# Fitting a helical minibinder to a glycine- and proline-rich surface

How does a binder grip a surface that offers few large side chains to hold? This site on a DUF4242 domain-containing protein from Pseudoxanthomonas winnipegensis poses that problem. Its loops are rich in glycine and proline, placing polar backbone beside hydrophobic patches, with charged residues nearby.

All structures and binding outcomes here come from computational prediction, and none is measured.

Target sequence: MLLRRVTPCKTVRATIRLPRVHATSFEEAIVPKYVIERDIPGAGKLTPAELNGISQQSCSVLHGMGPQIQWLHSYVTDDKIYCVYIAPDEASVREHAAKGGFPANSVAQVRTVIDPTTAEA

Starting minibinder: MSSEEEFEELMERFFELLRDNPDKTEEMKEILEEMERLIKEGGLGEEFAPELRMVLIIFELLKRKLS

In silico complex, binder last:
């Protein structure tokens, strides 16, 4: 085996490659998306090294939980981090938080996404 | 009452303080010390060390903000 990356969230697979090719199972089951609000005072002053460590911890927990939960990205603000996940349910999101040592002050399921194109009939 | 359940309750208390009373850093420190004791002396394994490490990072960040 070649050198192995330790950051499982970053892969050459575009998504979960399984089989899905995208696999039928994922296409038939709409996988919910969640926004998690995390109160982390001073989050906007996290250094690149600290962000790297936090990200590696998150990816390590996700690797142990399996492919049904995926971290898409996070927005780091002055005192909060807002995370966007794909997950089967809120309980999975909260399990990730607990195993990673992260707060999960609010967990909201995304119902729809809008952008400027939504204004186009 | 297992040591794992106690560790989880301590972590919930830490995040409640962080949310509601972030200036109570002495209480937060006491919680972190007890979490560490559970790992080192209380029968939890080192597999809980990464969780504590993350909470410690968050605590240090808070102290940096308050200073």
């Amino acid at each position: 085996m070649l050198l192995r990356r330790v950051t499982p969230c970053k892969t050459v697979r575009a998504t979960i490659r399984l089989p899905r090719v995208h696999a039928t199972s994922f296409e038939e089951a709409i996988v919910p998306k969640y926004v998690i609000e995390r109160d982390i005072p001073g989050a906007g002053k996290l250094t690149p090294a600290e962000l790297n460590g936090i990200s590696q911890q998150s990816c390590s927990v996700l690797h142990g939980m399996g492919p049904q939960i995926q971290w898409l990205h996070s927005y780091v603000t002055d005192d909060k981090i807002y995370c966007v996940y794909i997950a089967p349910d809120e309980a999975s999101v909260r399990e990730h938080a607990a195993k990673g040592g992260f707060p999960a002050n609010s967990v909201a399921q995304v119902r729809t996404v809008i952008d400027p194109t939504t204004a186009e009939a | 009452m297992s040591s794992e359940e106690e560790f989880e309750e301590l972590m919930e208390r830490f995040f409640e303080l962080l949310r509601d009373n972030p200036d109570k850093t002495e209480e937060m420190k006491e919680i972190l010390e007890e979490m560490e004791r559970l790992i080192k002396e209380g029968g939890l394994g080192e597999e809980f060390a990464p969780e504590l490490r993350m909470v410690l990072i968050i605590f240090e960040l808070l102290k940096r903000k308050l200073s």

The 67-residue binder meets the target with its first and third helices. On helix 1, Phe15 lies against the target's Gly101, Phe102 and Pro103. On helix 3, Met54 sits between that loop and a target helix, while Arg64 and Lys65 form salt bridges with the target's Glu50 and Asp79, respectively.

A script makes each candidate by editing the parent sequence, the best design so far, and the two are then compared. Edits always refer to binder residues.

## 1. What does Phe15→His do on helix 1?

Result: Predicted binding is weaker. Histidine keeps the contact with target Pro103 and hydrogen-bonds to the Gly101 backbone, but gives up phenylalanine's packing against Gly101 and Phe102. Binder Met11 also leaves target Ala98. In this setting, the new bond apparently fails to repay the lost packing, and the parent sequence stays.

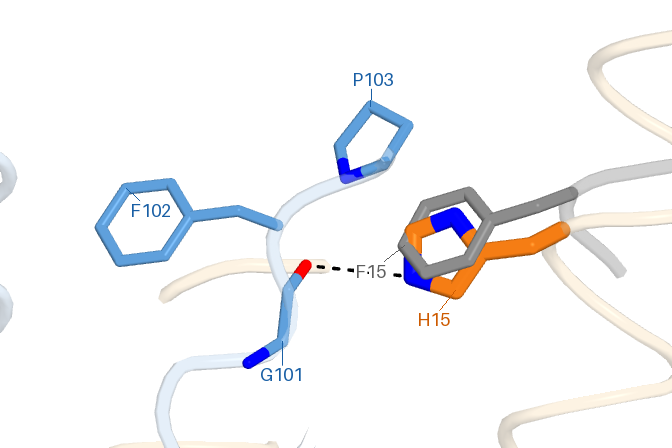
Phe15→His, with the old side chain in gray, the new one in orange, and target Gly101, Phe102 and Pro103 in blue. In every panel, a dashed line is a polar contact in that particular model; a bond that most other predictions lack is treated as absent in the text.

## 2. How do Phe15→Tyr, Glu51→Trp and Leu61→Ile fare together?

Result: The candidate ranks far worse and is dropped. Tyr15 and Trp51 add hydrogen bonds to the backbone of target Gly101 and Lys99, respectively, while Ile61 loses leucine's contact with target Pro41. Binder Pro50 also loses its backbone hydrogen bond to target Gln57. No single edit can be blamed, but added hydrogen bonds evidently do not guarantee a gain.

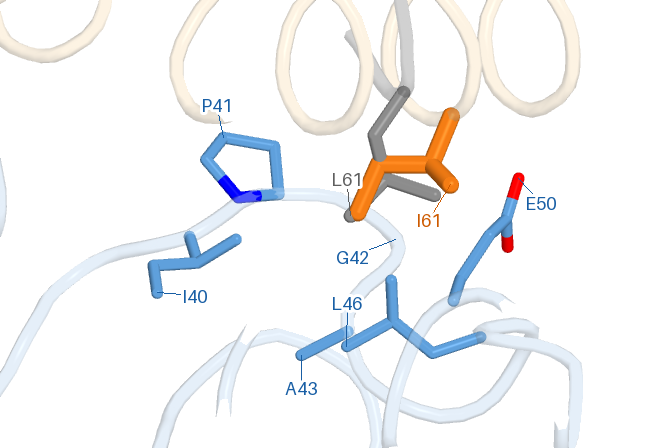
Leu61→Ile beside target Ile40, Pro41, Gly42, Leu46 and Glu50.

## 3. What follows from Arg19→Tyr?

Result: Computed binding goes down, so arginine stays. On helix 1, Arg19 only grazes target Asp39 and Asn105, whereas tyrosine rests against Pro41. The binder shifts as a whole, gaining contacts along helix 3 while Phe15 comes away from target Gly101 and Phe102. That rearrangement may cost more than it provides.

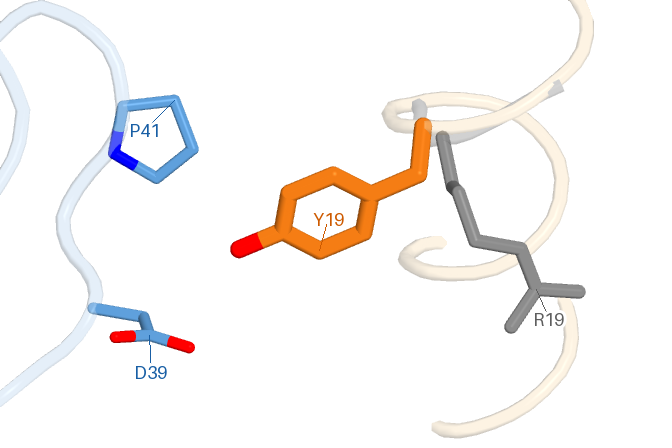
Arg19→Tyr near target Asp39 and Pro41, with the old binder overlaid on the new pose.

## 4. What happens with Met11→Ala, Leu61→Phe and Arg64→Glu?

Result: Predicted affinity decreases sharply, and the edits are discarded. In the parent sequence, Met11 touches target Ala98, Leu61 covers target Pro41, Gly42 and Leu46, and Arg64 pairs with target Glu50. The candidate cannot be placed reliably, so its contacts are unknown. Repulsion between the new glutamate and target Glu50 is plausible, though the other edits could also contribute.

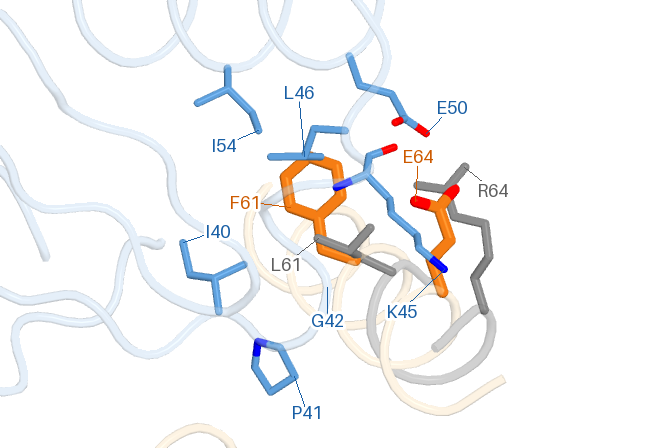
Leu61→Phe and Arg64→Glu overlaid on the earlier pose, near target Pro41, Gly42, Lys45, Leu46 and Glu50.

## 5. How does helix 3 respond to Met54→Ile?

Result: Predicted binding is much stronger, and this candidate becomes the parent sequence. The new isoleucine keeps methionine's contacts with the target's own Ile54, Gln57, Gly101 and Phe102, while releasing Gly100. Elsewhere, binder Met11, Ile57 and Leu61 gain contacts with target Gly101, Glu50 and Lys45, respectively, although binder Pro50 loses its hydrogen bond to target Gln57.

Isoleucine is shorter and less flexible than methionine, and it branches at the beta carbon, next to the backbone. That compact shape may let the surrounding helix settle more snugly.

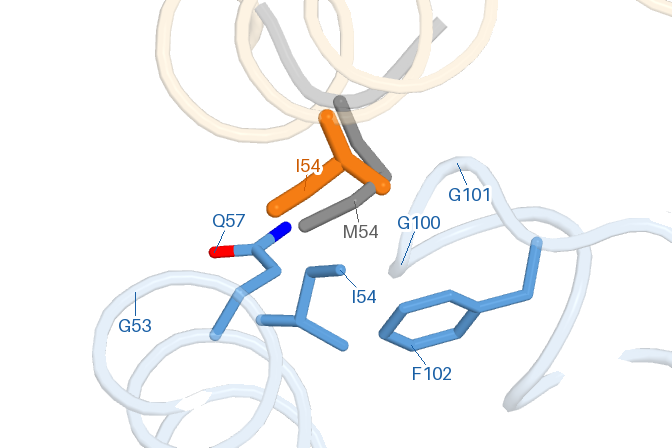
Met54→Ile among target Gly53, Ile54, Gln57, Gly100, Gly101 and Phe102.

## 6. What is the effect of Arg64→Tyr?

Result: The edit is expected to reduce affinity greatly and is not kept. On helix 3, Arg64 now hydrogen-bonds to the backbone of target Lys45 as well as pairing with Glu50. The tyrosine candidate has no dependable modelled position on the target, but a neutral ring cannot reproduce a salt bridge, which is a likely cause.

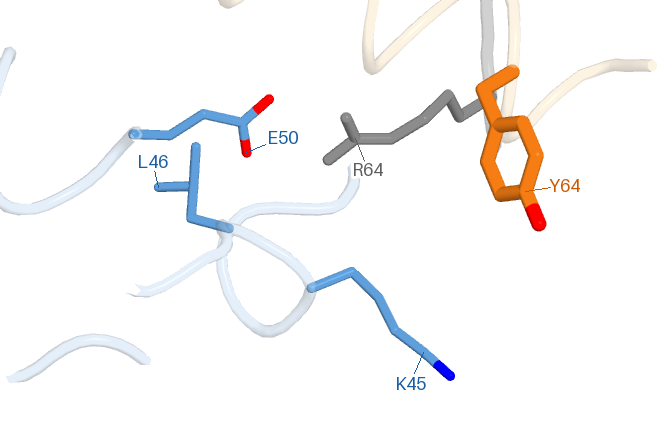
Arg64→Tyr overlaid on the earlier pose, beside target Lys45, Leu46 and Glu50.

## 7. How does Arg64→Gln compare?

Result: Computed binding falls steeply, and Arg64 stays. Glutamine can donate hydrogen bonds, but it is shorter than arginine and uncharged. It makes no lasting contact with target Lys45, Glu50 or anything else on that surface. Polarity alone seems insufficient: the position probably needs positive charge, reach or both.

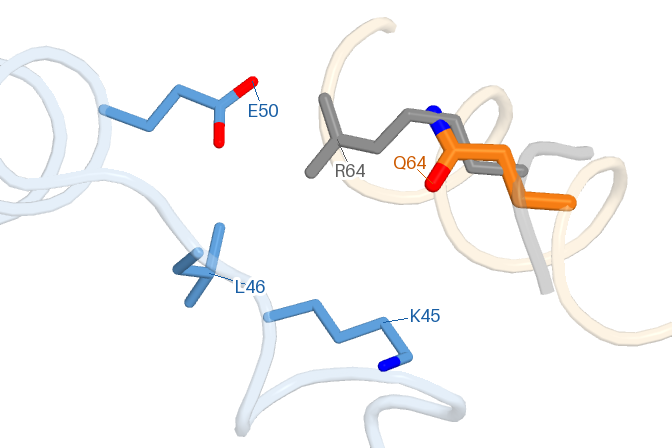
Arg64→Gln with target Lys45, Leu46 and Glu50.

## 8. What comes of Met11→Leu, Leu18→Phe and Glu51→Leu?

Result: This combination ranks worse and is set aside. Leu11 loses methionine's contact with target Gly101 and only brushes Ala98. Phe18 meets target Pro41, as leucine does, and Leu51 keeps target Lys99 while exchanging Gly100 for Gly101. Binder Leu61 also loses target Lys45. Looser packing may be responsible, but the edits' effects cannot be separated.

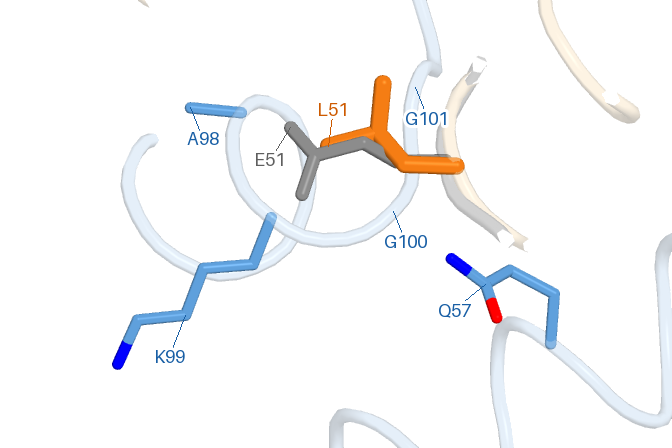
Glu51→Leu near target Gln57 and Ala98 through Gly101.

## 9. What does Glu51→Gln change?

Result: Predicted affinity increases, and Gln51 joins the parent sequence. This helix 3 residue still lies against target Lys99 and Gly100, and now hydrogen-bonds to the Lys99 backbone. Glutamine is nearly the same size as glutamate, but its amide can donate a hydrogen bond to a backbone carbonyl, which a charged carboxylate cannot. Adding that bond without disturbing the packing probably explains the gain.

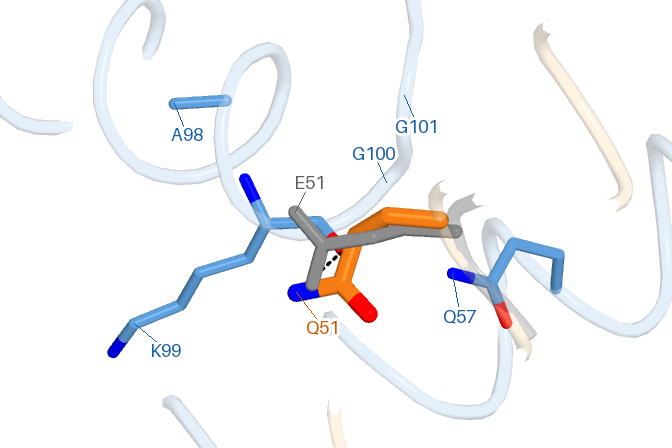
Glu51→Gln beside target Gln57, Ala98, Lys99, Gly100 and Gly101.

## 10. How does Phe59→Tyr fare?

Result: Predicted binding is about the same, so the parent sequence stands. Although position 59 is on helix 3, neither ring makes sustained contact with the target, leaving the added hydroxyl without an evident partner there. Binder Gln51 loses its contact with target Gly100 at no apparent cost.

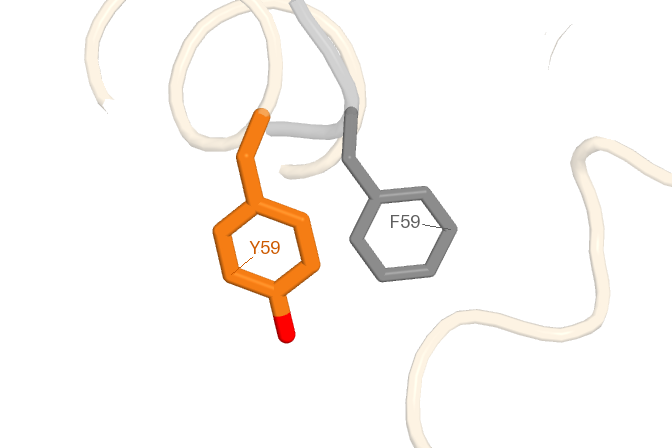
Phe59→Tyr, with no target residue close enough to be drawn.

## 11. What happens with Phe15→Pro?

Result: The candidate ranks far worse and is rejected. Proline retains target Pro103 but loses Gly101 and Phe102, and binder Met11, Gln51 and Val55 also shed contacts. Proline lacks both the reach of an aromatic side chain and the backbone NH that supports a helix, so it may harm the interface and helix 1 together.

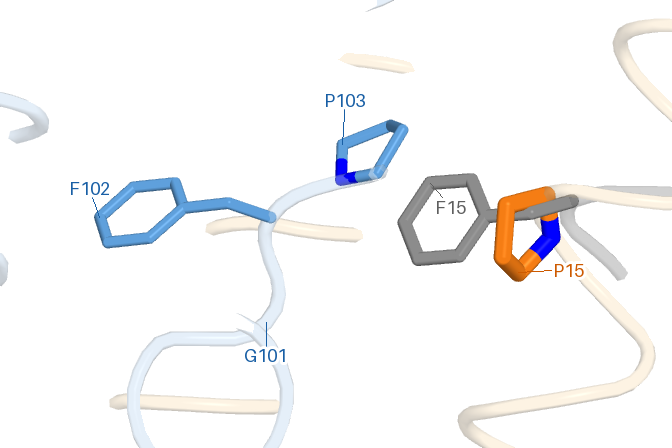
Phe15→Pro beside target Gly101, Phe102 and Pro103.

## 12. What does Phe15→Tyr do by itself?

Result: Computed binding holds roughly level, and the edit is not adopted. Tyrosine preserves the ring's contacts with target Gly101, Phe102 and Pro103 and adds a hydrogen bond to the Gly101 backbone. Meanwhile, binder Gln51 and Val55 lose target Gly100 and Gly101, respectively. These losses, or the cost of stripping water from the hydroxyl, may cancel the bond's benefit.

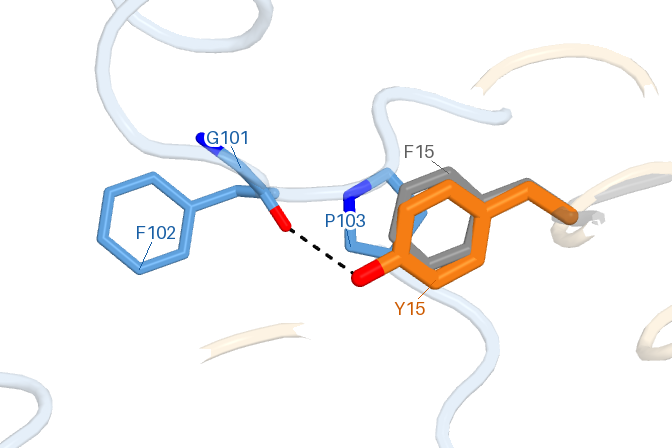
Phe15→Tyr with target Gly101, Phe102 and Pro103.

## 13. How does the site respond to Ile54→His?

Result: Predicted binding is much weaker, so isoleucine stays. Histidine touches target Ile54 and Phe102 and hydrogen-bonds to the Gly101 backbone, but loses the packing against Gln57 and Gly101. Binder Ile57 also separates from target Glu50. A flat, polar ring seems a poor substitute for a compact hydrocarbon beside these hydrophobic target side chains.

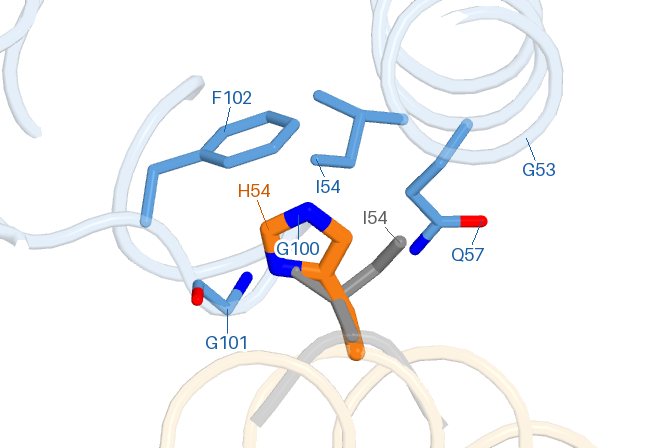
Binder Ile54→His among target Ile54, Gln57, Gly101 and Phe102.

## 14. What do Phe15→His, Pro50→Asn and Leu61→Ala do together?

Result: The combination is expected to enhance affinity, and all three edits enter the parent sequence. His15 trades packing against target Gly101 for a hydrogen bond to its backbone, while keeping Phe102 and Pro103. Asn50, like proline, only skims target Gln57. Ala61 retains target Leu46 but gives up Pro41, Gly42 and Lys45.

Other binder residues adjust. Pro22 reaches target Pro41, Arg64 leans against target Lys45, and Gln51 bonds to the backbone of target Ala98, though some contacts disappear, including binder Ile54's with target Gly101. The gain may come from this overall resettling. Since Phe15→His alone ranks worse in the starting design, context appears to matter, and no single edit earns the credit.

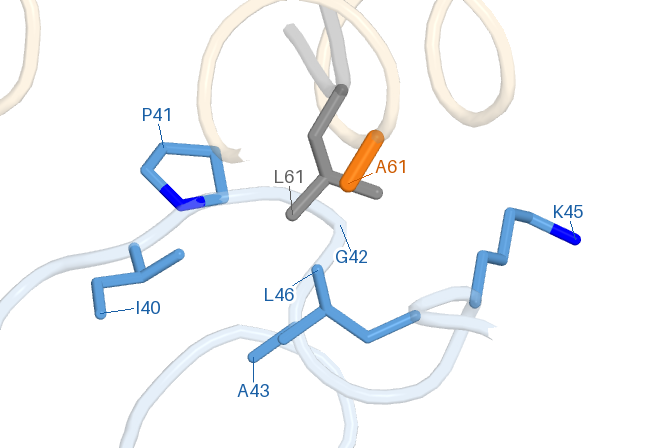
Leu61→Ala near target Ile40, Pro41, Gly42, Lys45 and Leu46.

## 15. What follows from Gly45→Pro in a binder loop?

Result: The ranking hardly moves, and glycine is retained. Neither residue engages the target consistently, and binder Met11 loses its contact with target Gly101. Proline can stiffen a loop, but any such effect brings no visible benefit here.

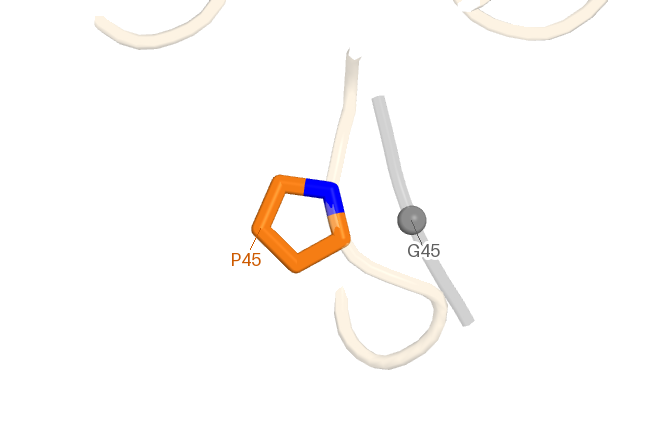
Gly45→Pro, with no target residue near enough to show.

## 16. What is the effect of Asn50→Asp?

Result: Predicted affinity is essentially unchanged, so Asn50 stays. On helix 3, asparagine has only a glancing contact with target Gln57, whereas aspartate forms a salt bridge with target Arg4. Water competes for charged groups, which may explain why this pairing adds so little.

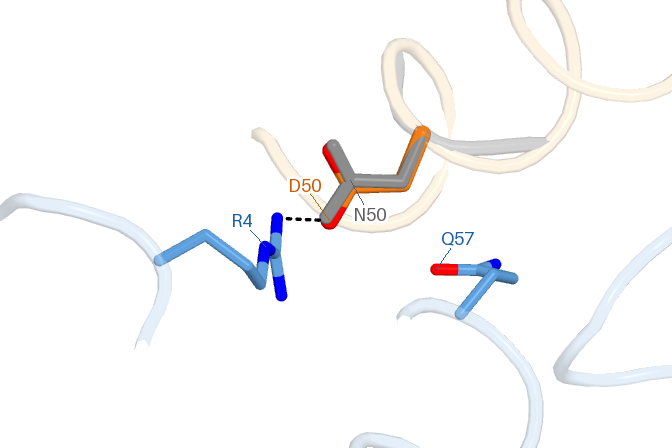
Asn50→Asp with target Arg4 and Gln57.

## 17. How does Leu18→Met fare on helix 1?

Result: The candidate ranks about level with the parent sequence and is not carried forward. Methionine keeps leucine's contact with target Pro41 and extends to Pro103, while binder Arg19 gains target Asp39. The added contacts do not explain the flat outcome.

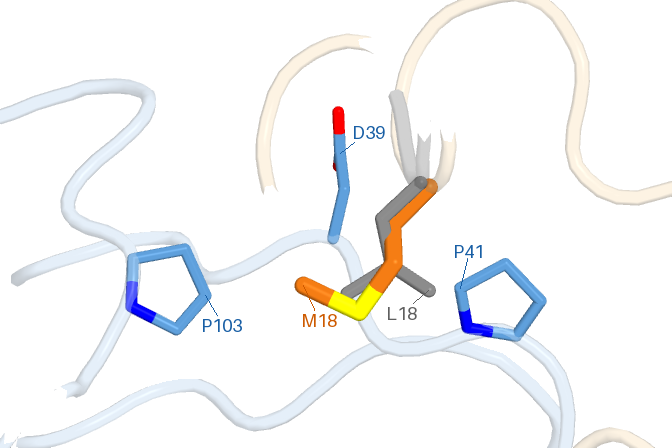
Leu18→Met beside target Asp39, Pro41 and Pro103.

## 18. What does Ile54→Val change?

Result: Computed binding stays about the same, and isoleucine remains. Valine is one carbon smaller but touches the same target residues, Ile54, Gln57 and Phe102. This supports the idea that a compact, beta-branched hydrophobic shape matters more here than exact size.

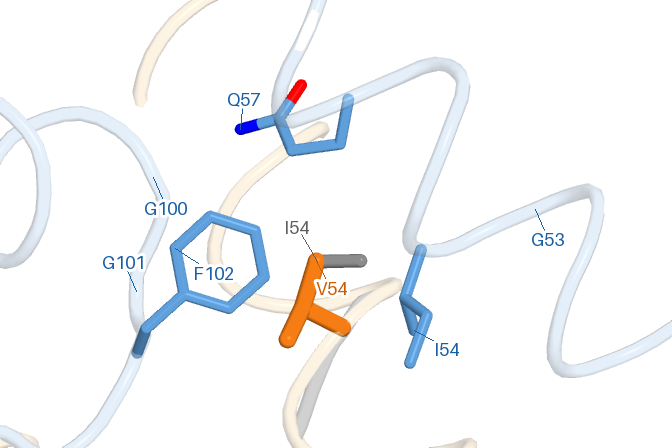
Binder Ile54→Val among target Ile54, Gln57, Gly101 and Phe102.

## What does this target want from a binder?

The best design overall is candidate 14, which carries Phe15→His, Pro50→Asn, Glu51→Gln, Met54→Ile and Leu61→Ala. It ranks far better than the start, and its interface is predicted with confidence.

Final sequence: MSSEEEFEELMERFHELLRDNPDKTEEMKEILEEMERLIKEGGLGEEFANQLRIVLIIFEALKRKLS

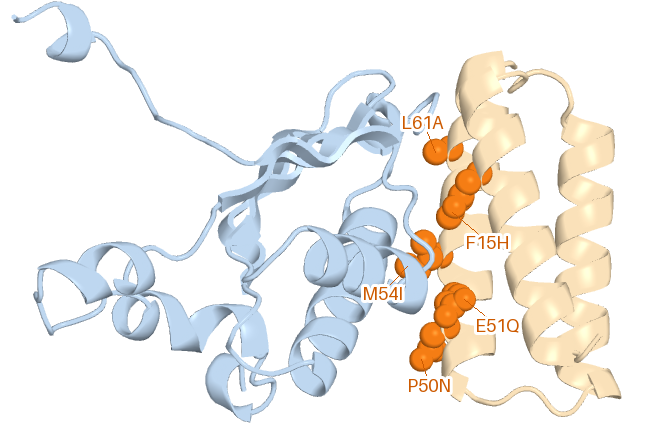
The final complex, with the target in pale blue, the binder in pale orange and the side chains that differ from the start as orange spheres.

The clearest preferences lie on binder helix 3. The predictions favor isoleucine or valine at position 54, against target Ile54, Gln57 and Phe102. They favor glutamine at 51, where it can bond to the backbone of target Ala98 and Lys99, and arginine at 64, where it reaches target Glu50 and the Lys45 backbone.

On helix 1, they favor an aromatic ring at position 15 that stays against target Phe102 and Pro103. Phenylalanine and tyrosine rank alike, while histidine is supported only in combination, as is alanine at 61. Binder Leu18, Pro22, Ile58 and Leu62 cover the target's Ile40 and Pro41 patch, and binder Lys65 pairs with target Asp79, though no candidate shows how much these contacts contribute.

The predictions argue against proline at binder position 15, tyrosine at 19, methionine or histidine at 54, and replacing Arg64 with a neutral or acidic residue. An extra hydrogen bond or salt bridge does not reliably help. What they favor is compact hydrophobic packing, with polar groups that reach the target's backbone while leaving that packing in place.